# Nanobody variants against an Actinomycetes phosphopantetheine-binding protein

The target was a phosphopantetheine-binding protein from Actinomycetes, or possibly one domain of it.

Target sequence: MWDDRFEQILRPFLPFLPPQEELTPESDLKDLGLDSLGTVQLLGTLEEDYQVRFRDSALTMDTFRTAGVLWDTVRGMLQSTAS

Starting nanobody (VHH): QVQLVETGGGLVQPGGSLRLSCTASGFTSLILYERWVRQAPGKGLEWLSGIIIFNGRRTYADSVKGRFTISRDNAKNTLYLQMNSLQPDDTAVYFCAAIELVEDPYTGESDLKSYWGQGTQVTVSS

Computed backbone of the complex, before any changes:
Amino acid sequence: MWDDRFEQILRPFLPFLPPQEELTPESDLKDLGLDSLGTVQLLGTLEEDYQVRFRDSALTMDTFRTAGVLWDTVRGMLQSTAS
Amino acid sequence: QVQLVETGGGLVQPGGSLRLSCTASGFTSLILYERWVRQAPGKGLEWLSGIIIFNGRRTYADSVKGRFTISRDNAKNTLYLQMNSLQPDDTAVYFCAAIELVEDPYTGESDLKSYWGQGTQVTVSS
Repeated sequence: MWDDRFEQILRPFLPFLPPQEELTPESDLKDLGLDSLGTVQLLGTLEEDYQVRFRDSALTMDTFRTAGVLWDTVRGMLQSTAS
Repeated sequence: QVQLVETGGGLVQPGGSLRLSCTASGFTSLILYERWVRQAPGKGLEWLSGIIIFNGRRTYADSVKGRFTISRDNAKNTLYLQMNSLQPDDTAVYFCAAIELVEDPYTGESDLKSYWGQGTQVTVSS
């Protein structure tokens, strides 16, 4: 499960997700209103907020398909930047 | 075809400044996001700064905030990094990277494509 920080970052990019409705790992971000411009804004926000770099293998629309896939990607980058 | 070319690297004394340039050419679609990334000797790639083209939003790594400024001249299709107060641990190869939105004209499906320059060496030495 992701932390409150991730959800606070993600929800503004999902205009079709009501504030009271649960965001789950299976939630489809396109269905919830994430478009191509929103995807790039989210990407830049995640890089700055988490102080990470998305690797080229993660720079694909599939990374942004569901909340679970996106979180796993971000978590993986956070674990690999601990040096 | 698609090219990103960095210039402006060199040798500078501690406390000095440099401005890096990255000129983009050959893109057939929309560049959405550009980044500066560096690699110090023996280390991995470190993200430094990004700019979201359509709204001009600039982002920075904490390690360079206040010292480095990203900017873009859209008419020249050129990305800049102004680096001030340089120290020896800023020594690295500096890369620009661009993210292009590519759209299949038949299906309308979109994807992201990443491009990198060859890098320019910055050396900070007393």

The site ran along a target helix from Ser36 to Glu48, hydrophobic near its beginning and acidic at its end, and continued through the loops and short helical segments from Gln51 to Phe64. Residues are numbered sequentially along each chain, not by an antibody scheme. All structures and binding outcomes here were predicted computationally, and none was measured in an experiment.

## Y33E

Computed binding fell sharply from the starting design with Y33E in CDR1. The binder's Tyr33 had lain against target Val40, Leu43, Gly44 and Glu47, with a hydrogen bond to Glu47. The candidate could not be placed reliably on the target, plausibly because glutamate removed the ring and brought a negative charge toward another.

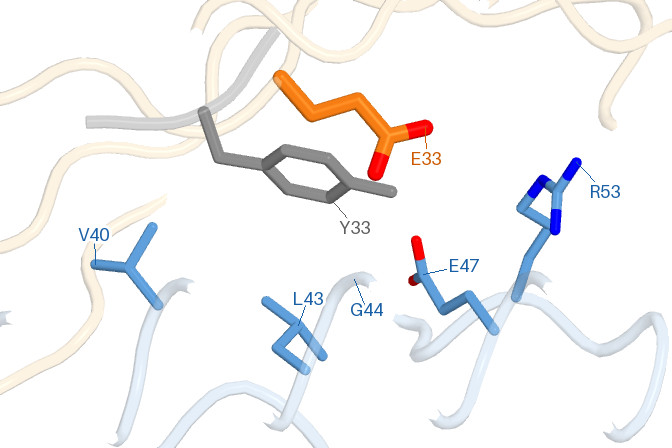
Y33E near target Val40, Leu43, Gly44 and Glu47, with the old side chain in gray, the new one in orange and target residues in blue. These views use one predicted model apiece and draw its polar contacts as dashes; the description keeps to bonds found in a majority of the models.

## S110E

S110E in CDR3 raised computed binding, and this candidate became the best design so far. The binder's serine had only grazed target Ser36 and Met61, whereas glutamate formed a hydrogen bond to Ser36. Its greater reach probably helped, and a negative charge generally suits the beginning of a helix.

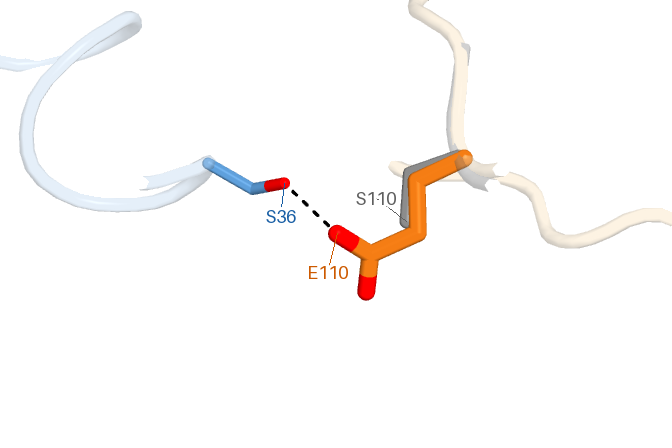
S110E beside target Ser36.

## R35F

With R35F in CDR1, computed binding dropped steeply. The binder's Arg35 had made a salt bridge with target Glu47 and a hydrogen bond to the backbone of target Phe54. Phenylalanine can supply neither, which may be why no dependable binding arrangement emerged.

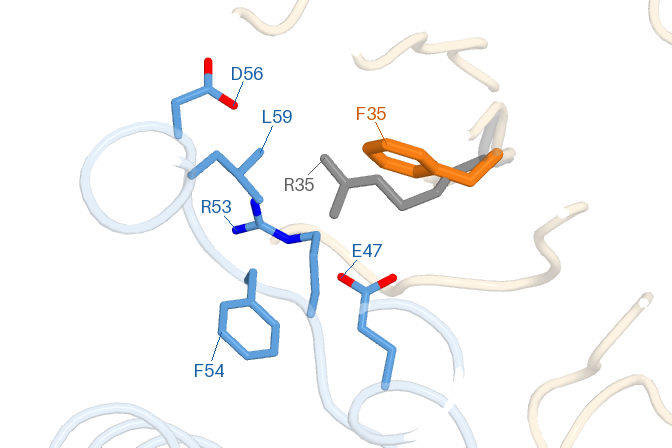
R35F laid onto the earlier design's pose, near target Glu47, Arg53 and Phe54.

## E110Y

Computed binding held about level with E110Y, so Glu110 stayed. Tyrosine rested against target Ser36 in place of the hydrogen bond. Contacts also shifted in CDR1: binder Ile31 reached target Ser36 and Val40, while binder Leu32 and Tyr33 left Val40. The gains and losses may have offset each other.

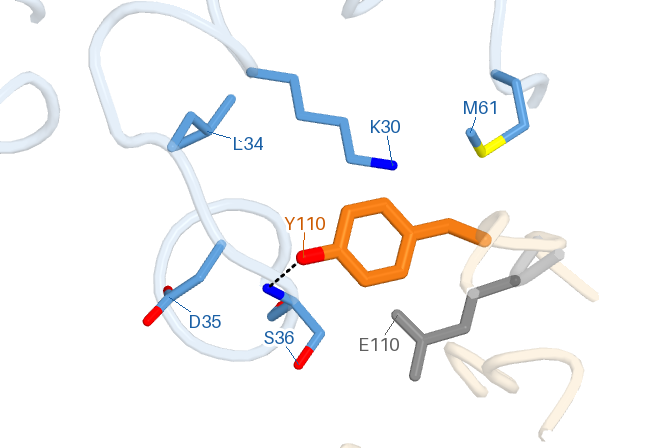
E110Y with target Asp35, Ser36 and Met61.

## I52M

I52M in CDR2 made little difference to computed binding and was not kept. Methionine preserved the isoleucine's contact with target Gln41 and extended to Gly44, while binder Ile99 picked up target Leu43. The extra packing brought no evident benefit.

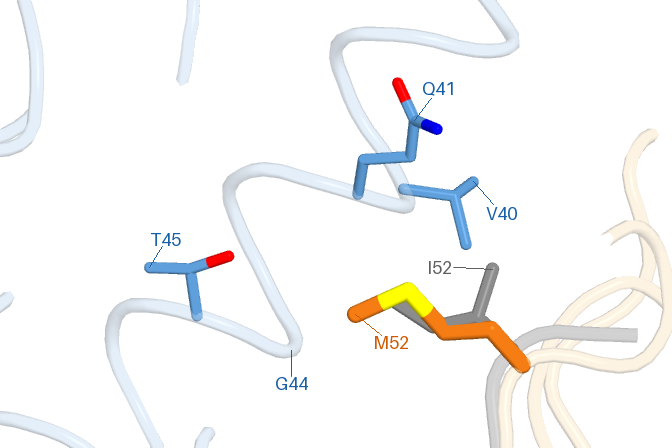
I52M alongside target Val40, Gln41, Gly44 and Thr45.

## T59K

Computed binding went far down with T59K in CDR2. The binder's threonine had sat against target Glu48, and the lysine candidate had no convincing placement. Lysine might have been expected to pair with that glutamate, so charge did not explain the result; its long chain may have fitted poorly.

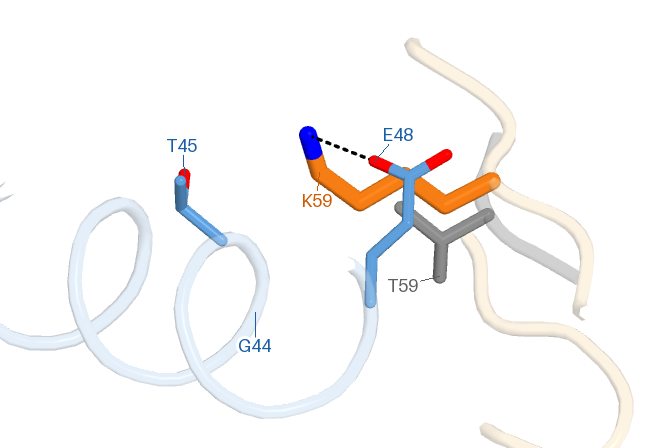
T59K near target Gly44, Thr45 and Glu48.

## L112I

L112I in CDR3 caused a large fall in computed binding. The binder's leucine had touched target Leu59 and Met61, and isoleucine kept both and added Thr60. These contacts did not account for the loss, although branching closer to the backbone could have strained the loop.

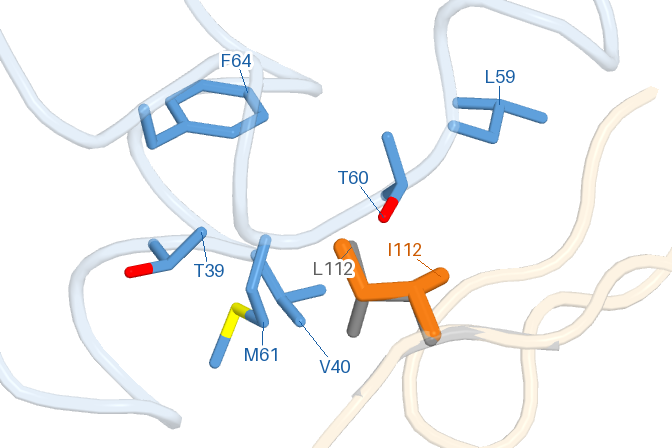
L112I among target Leu59, Thr60, Met61 and Phe64.

## R35Y

R35Y sent computed binding sharply down. Arginine's links to target Glu47 and the target Phe54 backbone gave way to an uncertain complex. Tyrosine can donate a hydrogen bond, yet it fared as phenylalanine had, suggesting that the position needed arginine's charge or shape.

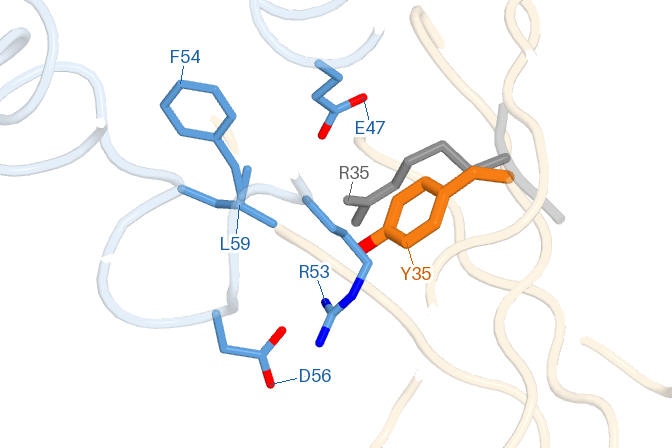
R35Y near target Glu47, Arg53 and Phe54.

## L112N

Computed binding was much lower with L112N. Leucine had offered a nonpolar surface to target Leu59 and Met61, and with asparagine the binder's placement became unreliable. A polar amide was probably a poor partner for those hydrophobic side chains.

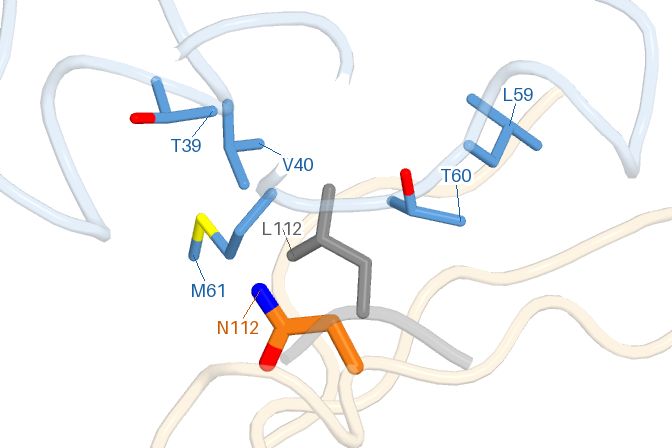
L112N superimposed on the earlier design's pose, by target Leu59, Thr60 and Met61.

## L32A

Computed binding went up with L32A in CDR1, which joined S110E in the best design so far. Leucine had contacted target Leu37 and Val40. Alanine kept only Val40, and binder Tyr33 lost its own contact with that residue. Lost contacts could not explain a gain, but a smaller side chain may have let the loop settle more easily.

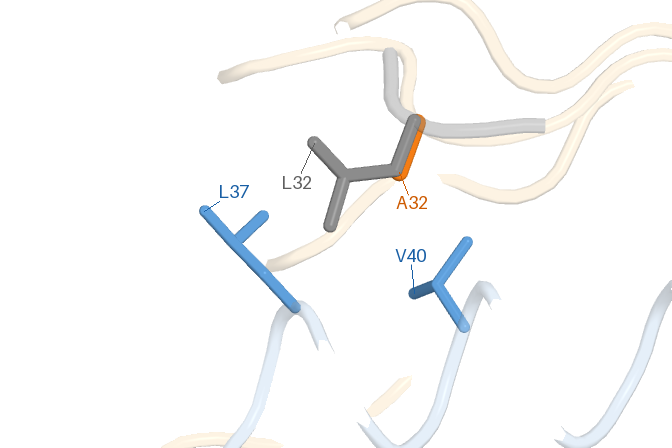
L32A facing target Leu37 and Val40.

## R57H

R57H in CDR2 left computed binding about where it was, and arginine was retained. The binder's Arg57 had formed a hydrogen bond with target Thr45 and a salt bridge with Glu48, while histidine merely brushed Gln41 and Glu48. Those bonds apparently added little, as often happens where water competes for polar groups.

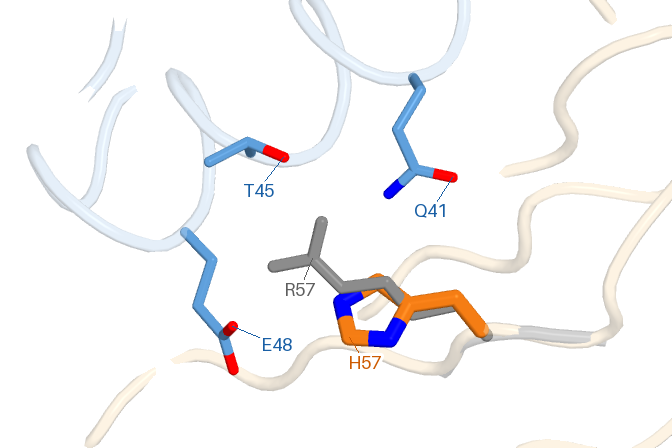
R57H near target Gln41, Thr45 and Glu48.

## Y33N

Y33N lowered computed binding. Asparagine made a hydrogen bond to the backbone of target Val40, but gave up tyrosine's contacts with Leu43, Gly44 and Glu47. Binder Arg35 also lost its bond to the target Phe54 backbone, and binder Arg57 its salt bridge. Together with Y33E, this suggested that a smaller polar group could not stand in for the ring.

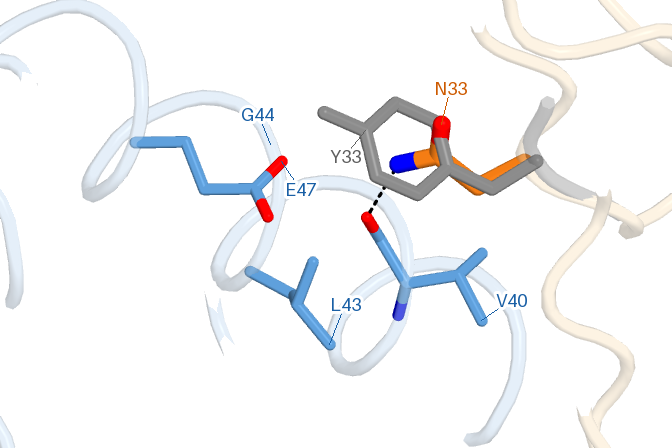
Y33N against target Val40, Leu43, Gly44 and Glu47.

## L30G

With L30G in CDR1, computed binding rose, making L30G/L32A/S110E the best design so far. Leucine had only skimmed target Leu37, and glycine made no lasting contact. Binder Arg35 also came close to the similarly charged target Arg53. Neither shift explained the improvement, which may have come from glycine's greater backbone freedom.

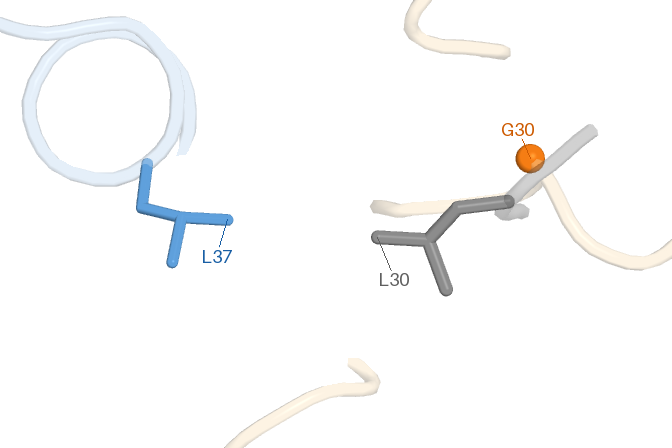
L30G near target Leu37.

## L112Y

Computed binding went down with L112Y. Tyrosine retained leucine's contacts with target Leu59, Thr60 and Met61 and also reached Thr39 and Phe64, so wider contact was no guide to the outcome. Since isoleucine and asparagine had also lost ground, leucine's particular shape seemed to matter along with its hydrophobicity.

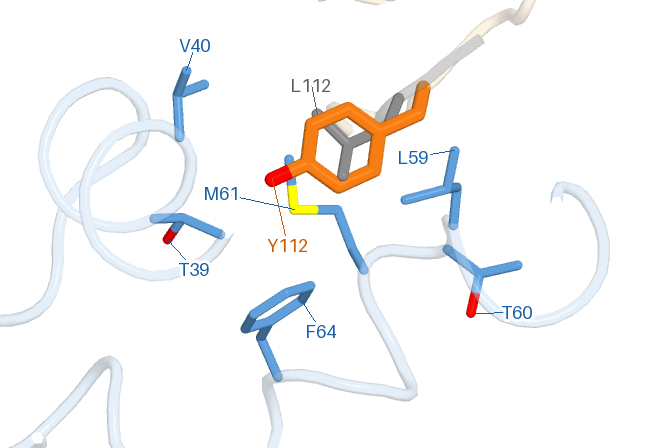
L112Y among target Thr39, Leu59, Thr60, Met61 and Phe64.

## R57H with Gly30 present

Repeated on the design carrying L30G, R57H again left computed binding essentially unchanged and was set aside. Histidine lost the bonds to target Thr45 and Glu48 as before, while binder Ile52 gained contact with target Val40. This supported the view that arginine's bonds were dispensable.

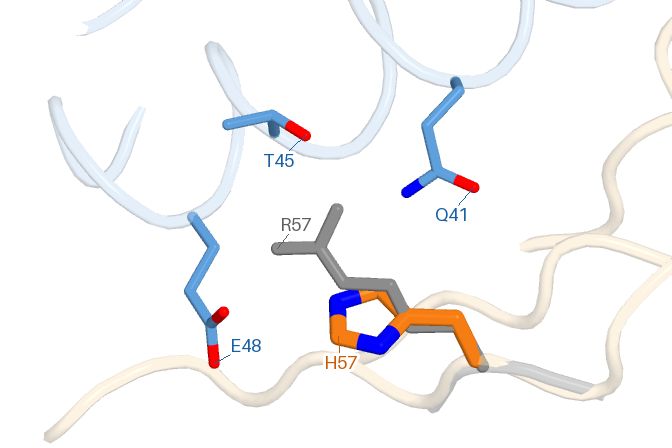
R57H in the Gly30 design, with target Gln41, Thr45 and Glu48.

## R57Y

Computed binding barely moved with R57Y, so Arg57 remained. Tyrosine replaced arginine's interactions with a hydrogen bond to target Glu48. Nearby, binder Ile52 reached target Val40 and binder Phe54 parted from target Gln41. The position appeared to accept quite different side chains.

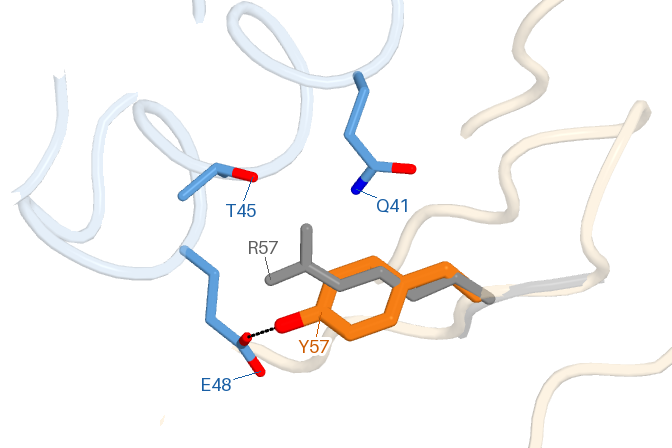
R57Y beside target Gln41, Thr45 and Glu48.

## T59I

T59I gave about the same computed binding and was not carried forward. Isoleucine kept threonine's contact with target Glu48 and added Gly44. Both side chains are uncharged and branch next to the backbone, which may explain why this change was tolerated when lysine was not.

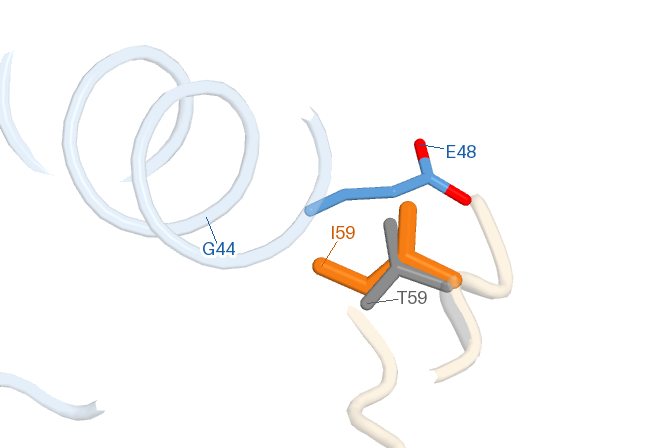
T59I next to target Gly44 and Glu48.

## A32K

Computed binding stayed roughly even with A32K, and Ala32 was kept. Lysine touched target Leu37 as well as Val40, much as leucine had, and binder Ile52 gained contact with target Val40. Because a long side chain matched alanine here, small size alone was unlikely to explain the earlier gain from L32A.

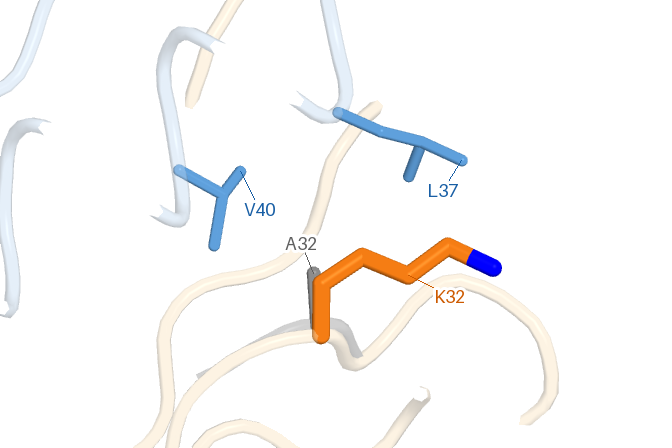
A32K facing target Leu37 and Val40.

## L30G/L32A/S110E

The best design overall carried L30G/L32A/S110E. Its computed binding was far above that of the start, and its interface was predicted with confidence.

Final sequence: QVQLVETGGGLVQPGGSLRLSCTASGFTSGIAYERWVRQAPGKGLEWLSGIIIFNGRRTYADSVKGRFTISRDNAKNTLYLQMNSLQPDDTAVYFCAAIELVEDPYTGEEDLKSYWGQGTQVTVSS

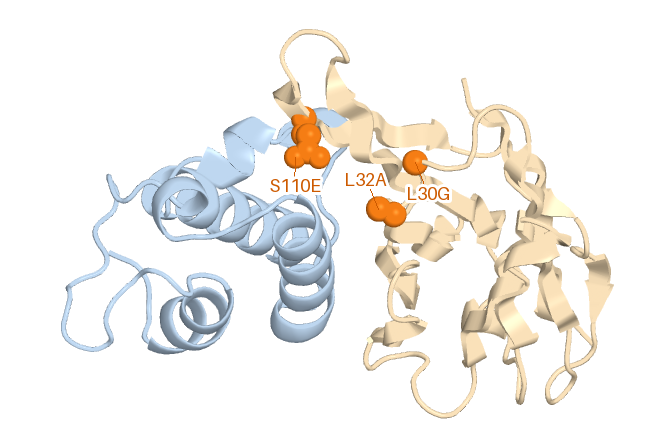
The whole final complex, with the target in pale blue, the binder in pale orange and the side chains that differ from the start as orange spheres.

## What the predictions favored

Among the positions varied, binder Tyr33, Arg35 and Leu112 appeared to carry the interface, since every replacement lowered computed binding. The predictions favored a hydrogen-bonding aromatic ring at 33 against the target helix, arginine at 35 to pair with target Glu47, and leucine at 112 against target Leu59 and Met61. Binder framework residues Val37, Leu45 and Trp47 met target Arg53, and binder Trp116 met target Asp56, but their importance went untested.

Elsewhere on the binder, the predictions favored glycine at 30, alanine or lysine at 32, and a side chain at 110 long enough to reach target Ser36, either glutamate or tyrosine. Position 59 accepted threonine or isoleucine, and positions 52 and 57 tolerated the changes tried. The choices to avoid were smaller polar or acidic residues at 33, aromatic rings at 35, lysine at 59, and even a close substitute for leucine at 112.